The target was the heme-degrading monooxygenase HmoA from Streptosporangiales.

Target sequence: MSVRMMLFSFVDPEREQEFEAAFSKVRERVATMPGHIRDELLRLEGVSGSYVLISEWEKREQFTEWLESPAHDSMTAEMRPYFVRPSEMRFYSLRVPSSRG

Starting nanobody (VHH) sequence: DVQLVESGGGLVNPGGSLRLSCAASGRTSSIYAMGWFRQAPGKEREFVVAILYHGYTMDAVSLEGRFTISRDNAKNTVYLQINSLRPEDTAVYYCASLVKRRLDLVKNPDYYDYWGQGTLVTVSS

Computed backbone of the complex, before any changes:
């Protein structure tokens, strides 16, 4: 059953475009991982620097195996310097899937 | 080895706030996660919140959001901010460090390697 990991992140407001570009590169690398489905980056409207990263995986275990691995550290390194505070990580299970496929 | 020293506990009124500190020293580079746990009288030690080495946080009481962890890397110190305190929050609060790089162990006190002495938080009317 698929899972959504949401990472609530706070980024230097002066470097948002650099962060978004870094996220795009990181997403390309992560897309090669077993079980990875999709990553999206959302910014809170009207609030500079406040983002949520939504990462969708076939199984939570595949996400946690990647998170625990050295590959996670190397794949996400470009993105991490932009965070100005700890990011909050939360897991959500899909209960009502979209009817539009 | 890692040494952990908690501080900041005390007596507070319901609805109040408190900030606990945990200063780490020794071989801190090996730490995967720093966690806060609490133990109320007559109960088992329970997970409150943790911060992973790369800055991601996880909490066990997330439905209410009253417990927030933060970190000052220059001081090797983590903090627990407790807001809207309730009498059921009365407990000894412990800081602990986990070396093993396993996300599924982060919420389980049995797998934490090093523990502080604990600091008592009492919420009274």
């Amino acid at each position: 059953m698929s899972v959504r990991m949401m990472l609530f992140s706070f980024v230097d407001p002066e470097r948002e475009q650099e962060f978004e570009a870094a996220f795009s590169k990181v997403r390309e690398r992560v897309a090669t991982m077993p079980g990875h489905i999709r990553d999206e980056l959302l910014r809170l409207e009207g609030v500079s620097g406040s983002y949520v990263l939504i990462s969708e995986w076939e199984k939570r275990e595949q996400f946690t195996e990647w998170l625990e691995s050295p590959a996670h550290d190397s794949m996400t390194a470009e993105m991490r310097p932009y965070f100005v505070r700890p990011s909050e990580m939360r897991f959500y299970s899909l209960r009502v899937p979209s009817s539009r496929g | 080895d890692v040494q952990l020293v908690e501080s900041g506990g005390g007596l507070v009124n319901p609805g109040g706030s408190l900030r606990l500190s945990c200063a780490a020293s020794g071989r801190t580079s090996s730490i995967y996660a720093m966690g806060w746990f609490r133990q109320a009288p007559g109960k088992e030690r329970e997970f409150v919140v943790a911060i992973l080495y790369h800055g991601y946080t996880m909490d066990a009481v997330s439905l209410e959001g009253r417990f927030t962890i933060s970190r000052d890397n220059a001081k090797n110190t983590v903090y627990l901010q407790i807001n809207s305190l309730r009498p059921e929050d009365t407990a000894v609060y412990y800081c602990a460090s986990l070396v093993k790089r396993r996300l599924d162990l982060v919420k389980n006190p049995d797998y934490y390697d090093y523990w502080g002495q604990g600091t008592l938080v009492t919420v009274s009317s």

None of these binders was made or assayed; all structures and effects on binding are computed predictions.

The first candidate carried Leu103Lys in the binder's CDR3 (residues are numbered sequentially along each chain). Leu103 lay against target Thr64, Leu67, Met89 and Phe91, and its backbone formed a hydrogen bond to target Glu68. The predicted consequence of Leu103Lys was much weaker binding. No reliable complex could be modelled, plausibly because a charged amine is costly to bury among largely nonpolar side chains. The starting design remained the running best.

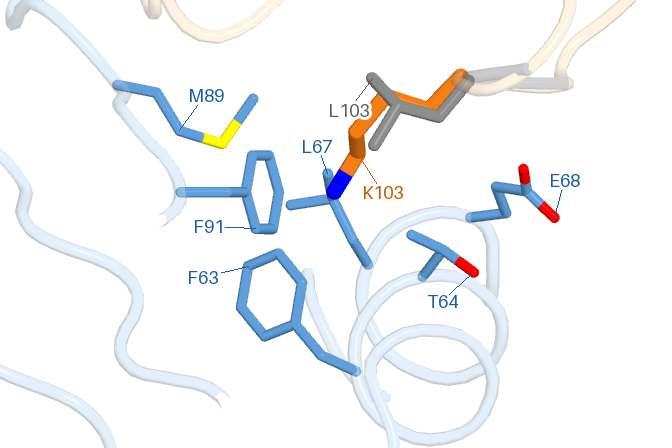
Leu103Lys overlaid on the earlier pose near target Thr64, Leu67, Met89 and Phe91, with the old side chain gray, the new one orange and target residues blue. Only one of the repeated predictions is pictured each time, with dashes for its possible hydrogen bonds; a bond that most other predictions lack is treated as absent in the text.

The next replacement was Thr57Phe, in CDR2. Thr57 formed backbone-to-backbone hydrogen bonds with Ser87 and Met89, on a strand of the target. As far as predicted binding went, Thr57Phe was highly beneficial. The phenylalanine kept those bonds and laid its ring against target Pro86, Ser87 and Glu88, probably reinforcing the backbone pairing by covering surface that threonine could not reach. This candidate became the running best.

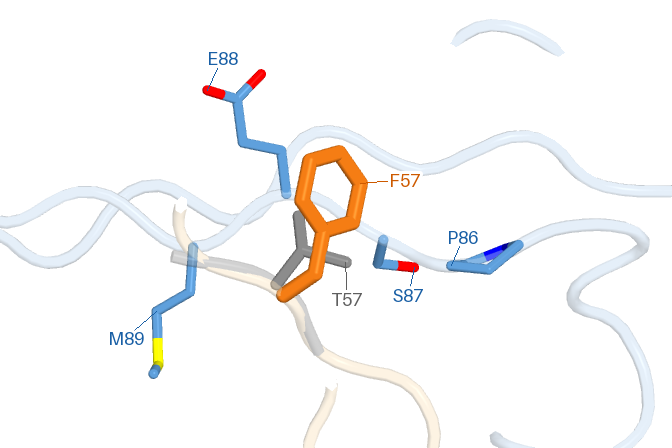
Thr57Phe beside target Pro86, Ser87, Glu88 and Met89.

Phe57Gln then exchanged that ring, which rested on target Pro86 through Glu88, for a flexible amide. The replacement was predicted to strongly disfavor complex formation. Gln57 retained the backbone pairing, touched target Pro86 and Glu88, and added a hydrogen bond to the Pro86 backbone, but it no longer packed against Ser87. A polar bond made in competition with water was apparently a poor substitute for a broad, flat contact, and Phe57 stayed.

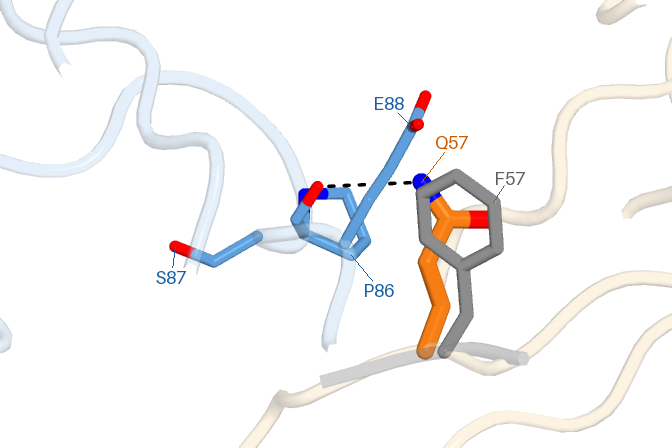
Phe57Gln beside target Pro86, Ser87 and Glu88.

Phe57Tyr added a hydroxyl to the ring that covered the same stretch of the target. For modelled binding, this replacement was essentially inconsequential. Tyr57 reproduced both the packing and the backbone hydrogen bonds of phenylalanine, suggesting that the ring supplied the benefit and the hydroxyl was merely tolerated. The running best kept Phe57.

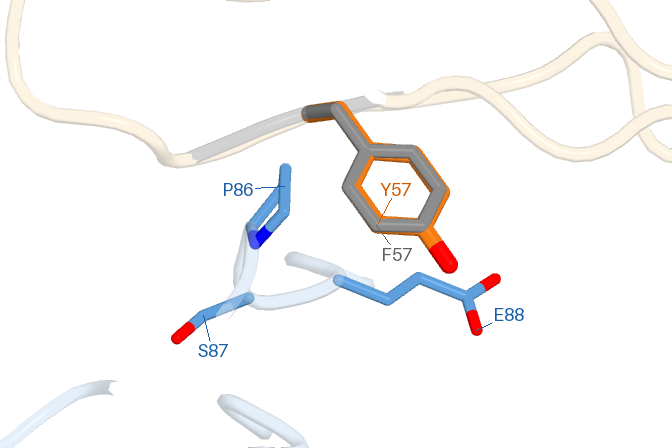
Phe57Tyr with target Pro86, Ser87 and Glu88.

Phe57Val put a small, branched hydrocarbon in place of the ring on target Pro86, Ser87 and Glu88. The computed result was a large loss of binding. Val57 preserved the backbone pairing but lost the side-chain packing, and a new hydrogen bond from binder Tyr56 to target His72 did not compensate. Valine has nearly the shape of threonine, so the position seemed to need the reach and flat face of a ring as well as nonpolar character. Phe57 was again retained.

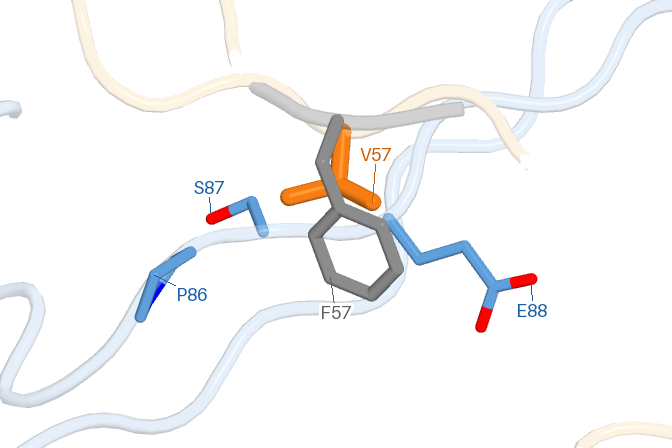
Phe57Val next to target Pro86, Ser87 and Glu88.

The following candidate combined two replacements, Gly55Met/Leu103Asn. Binder Gly55 paired with the backbone of target Ser87, while Leu103 occupied the patch formed by target Thr64, Leu67, Met89 and Phe91. Where predicted binding was concerned, the pair was severely detrimental, and it was discarded. The binder could not be placed on the target with confidence. A short, polar asparagine may have suited the nonpolar patch poorly, but its effect could not be separated from that of the methionine.

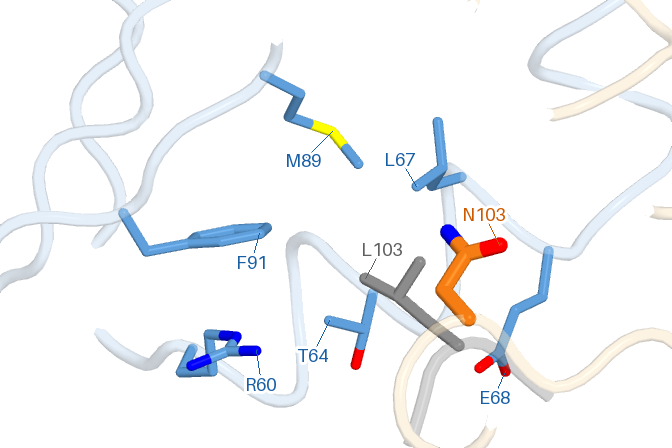
Leu103Asn overlaid on the earlier pose, with target Thr64, Leu67, Met89 and Phe91.

Tyr32Val altered a CDR1 residue that only grazed target Glu68. According to the prediction, it heavily disfavored complex formation. No dependable binding arrangement emerged, a result that so slight a contact did not explain. The tyrosine may have supported the nanobody's own binding loops, and it remained in the running best.

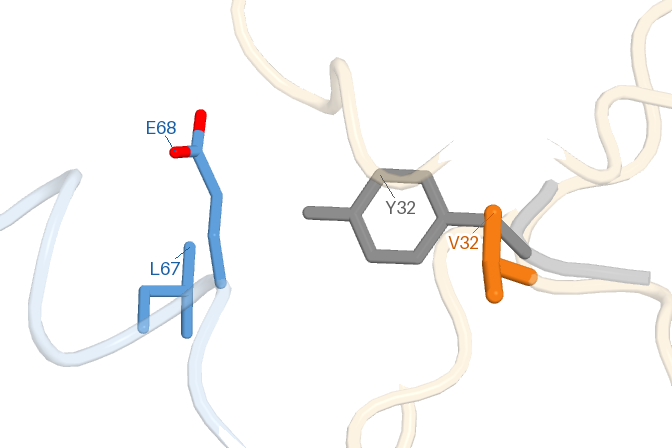
Tyr32Val superimposed on the earlier pose, near target Leu67 and Glu68.

Met58Phe replaced a CDR2 side chain that leaned on target Met89. For binding to the target, it was predicted to make little difference. Phe58 still touched Met89; elsewhere, binder Tyr56 gained a hydrogen bond to target His72, and binder Leu103 lost its contact with Met89. These shifts may have offset one another, with either nonpolar residue serving at position 58. The running best kept methionine.

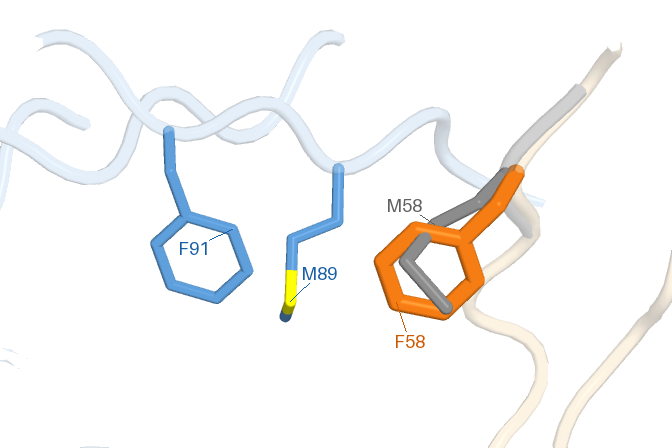
Met58Phe beside target Met89 and Phe91.

Gly55Lys introduced a long, positively charged side chain where glycine had made a backbone hydrogen bond with target Ser87. Its predicted effect was a steep fall in binding. The model gave no trustworthy complex from which to read new contacts. The length or charge of lysine may have been unsuitable beside this part of the target, and the replacement was not carried forward.

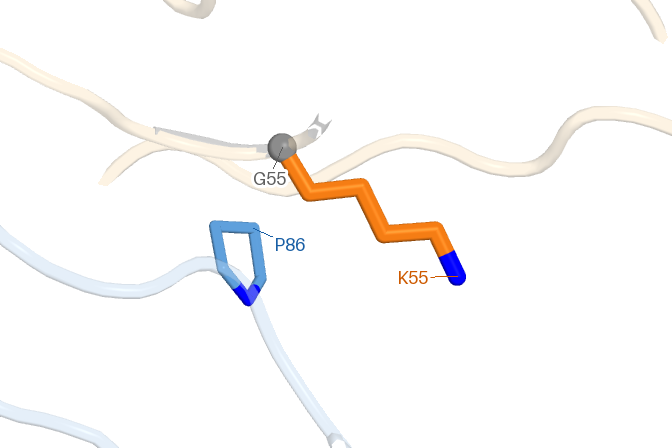
Gly55Lys near target Pro86.

Leu103Gln substituted an uncharged polar residue for the leucine seated on target Thr64, Leu67, Met89 and Phe91. In terms of computed binding, it was very detrimental. Gln103 kept contact with Leu67 and Phe91, along with the backbone bond to target Glu68, but lost Thr64 and Met89. Binder Arg101 also lost its salt bridge to target Asp73, although binder His54 and Tyr56 gained contacts with target Leu67 and His72, respectively. As with lysine, a polar group appeared to match this patch poorly, and Leu103 stayed.

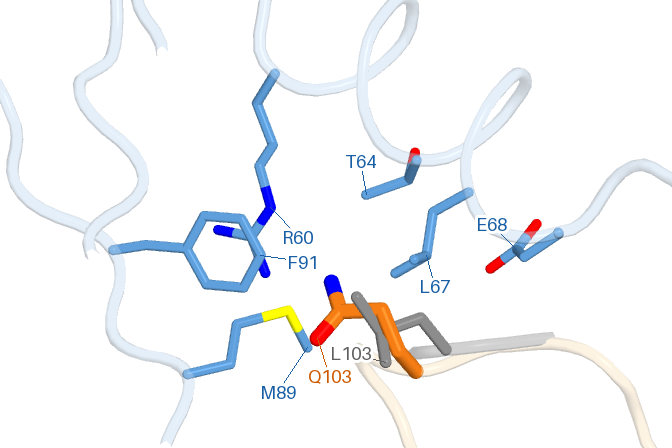
Leu103Gln among target Thr64, Leu67, Glu68, Met89 and Phe91.

Met58His/Arg101Met changed CDR2 and CDR3 together. Met58 rested against target Met89, while Arg101 formed the salt bridge with target Asp73 and a hydrogen bond to the backbone of target Glu68. The combination was expected to greatly disfavor complex formation. No credible bound structure was obtained. Methionine could make neither of arginine's polar interactions, and histidine made position 58 more polar, so either replacement or both could have been responsible. Neither was kept.

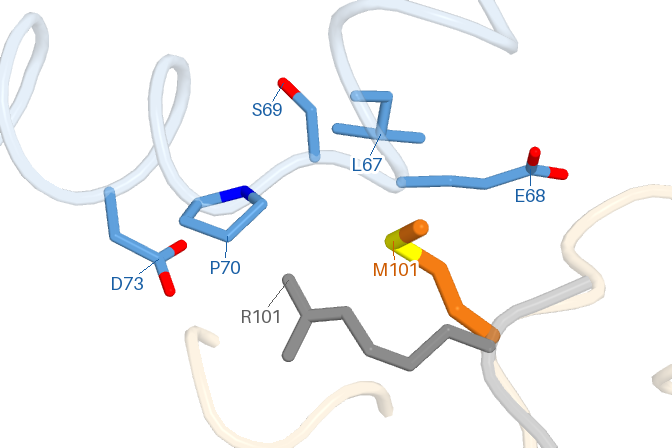
Arg101Met overlaid on the earlier pose, near target Glu68, Ser69, Pro70 and Asp73.

Gly55Asp/Arg102Lys changed the glycine paired with target Ser87 and a CDR3 arginine that only brushed target Glu68. For predicted binding to the target, the pair was beneficial. Asp55 preserved the backbone bond and added contact with target Pro86, while Lys102 settled against Glu68 in a salt bridge. Binder Asp104 also gained a salt bridge to target Arg60 and no longer sat near the like charge of Glu68. Better charge pairing and added packing may both have helped, although neither replacement was examined alone. Both entered the running best.

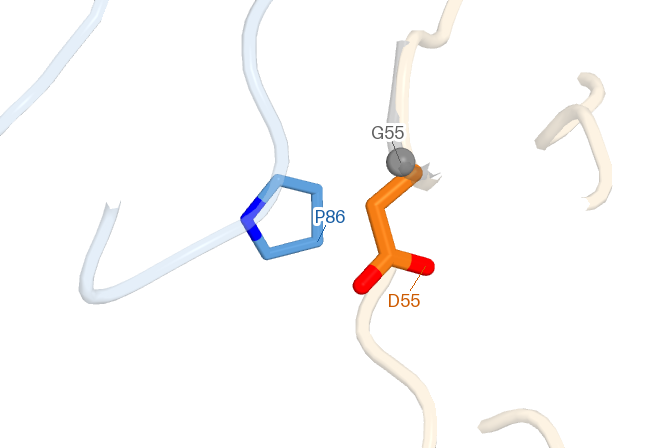
Gly55Asp near target Pro86.

Asp59Arg reversed a charge in CDR2. Asp59 formed a salt bridge with target Arg90 but also lay close to the negatively charged target Glu88. The modelled consequence was improved binding. Arg59 had the opposite arrangement, bridging to Glu88 while lying near the positive Arg90. Since each residue met both an attraction and a repulsion, the relationship with Glu88 seemed to matter more. This candidate became the running best.

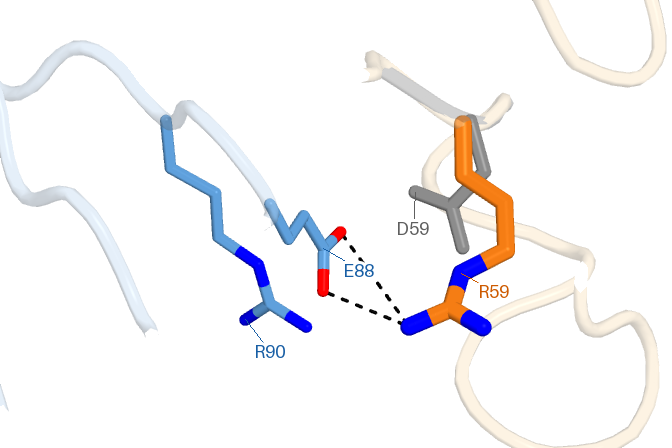
Asp59Arg with target Glu88 and Arg90.

Asp55Ile/Leu103Tyr came next. Asp55 touched target Pro86 and paired with Ser87, and Leu103 covered target Thr64, Leu67, Met89 and Phe91. As far as binding went, the prediction was strongly detrimental. Tyr103 retained the leucine's contacts, and Ile55 kept the backbone bond but touched target Arg80 instead of Pro86. Binder Tyr53 left target Asp73 for Leu67 and His72, while binder His54 lost its contact with His72. This rearrangement of CDR2 may have caused the loss, but it could not be assigned to either replacement. The running best was unchanged.

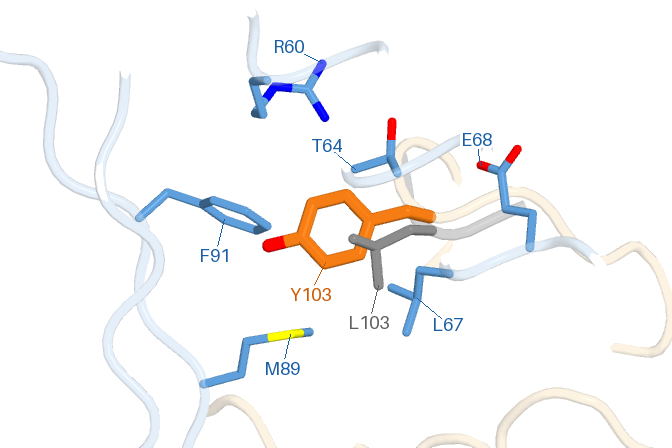
Leu103Tyr among target Thr64, Leu67, Glu68, Met89 and Phe91.

Arg59Val removed the charge that paired with target Glu88 and lay near target Arg90. It was predicted to leave complex formation about the same. Val59 made only glancing contact with Glu88, so the salt bridge appeared dispensable when the repulsion from Arg90 went with it. The earlier gain from Asp59Arg therefore probably owed much to removing a negative charge beside Glu88. The running best retained Arg59.

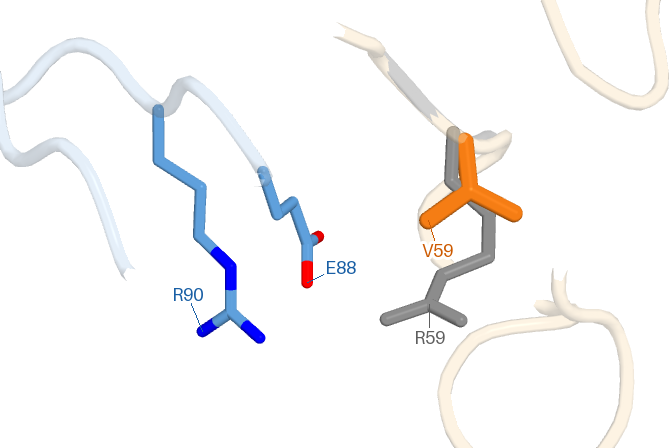
Arg59Val with target Glu88 and Arg90.

Tyr56Arg replaced a CDR2 ring that nestled against target Leu7, Leu67 and His72. For computed binding, the replacement was very harmful. Of those partners, Arg56 kept only Leu7. A flexible, charged side chain presumably could not fill this largely nonpolar site as the ring had, and Tyr56 was retained.

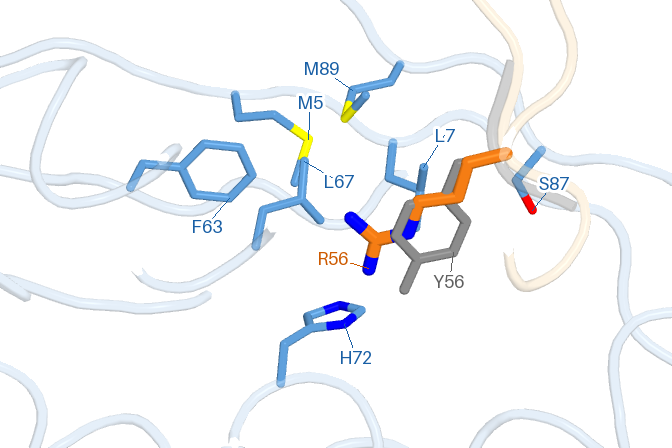
Tyr56Arg among target Leu7, Leu67, His72 and Met89.

The best design overall carried Gly55Asp/Thr57Phe/Asp59Arg/Arg102Lys. It was predicted to bind far better than the starting nanobody, and its interface was modelled with confidence.

Final sequence: DVQLVESGGGLVNPGGSLRLSCAASGRTSSIYAMGWFRQAPGKEREFVVAILYHDYFMRAVSLEGRFTISRDNAKNTVYLQINSLRPEDTAVYYCASLVKRKLDLVKNPDYYDYWGQGTLVTVSS

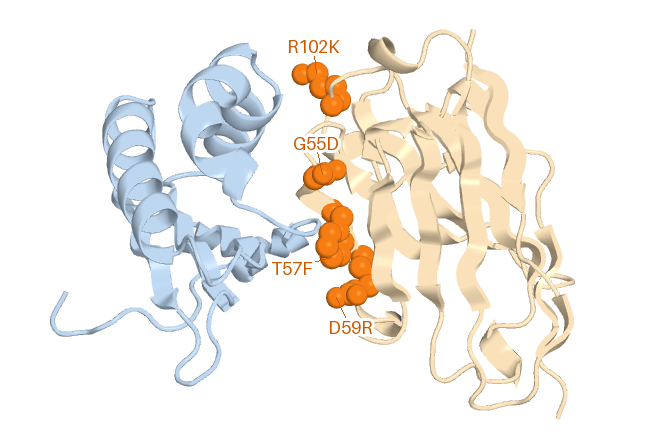
The final complex, with the target pale blue, the binder pale orange and the side chains that differ from the start as orange spheres.

The predictions favored a binder whose CDR2 backbone, at positions 55 and 57, paired with the target strand at Ser87 and Met89, with nonpolar packing around it. They favored an aromatic ring at position 57, either Phe or Tyr, over target Pro86 through Glu88; tyrosine at 56 against target Leu7, Leu67 and His72; and leucine at 103 on target Thr64, Leu67, Met89 and Phe91. Either Met or Phe served at 58.

Around this core, the favored design matched binder Arg101, Lys102 and Asp104 to target Asp73, Glu68 and Arg60, respectively, although Lys102 and Asp55 were supported only as a pair. At binder position 59, Arg or Val was preferable to Asp. The predictions argued against small or polar nonaromatic residues at 57, Lys or Gln at 103, Lys at 55 and Arg at 56. They also favored keeping binder Tyr32, even though it scarcely met the target.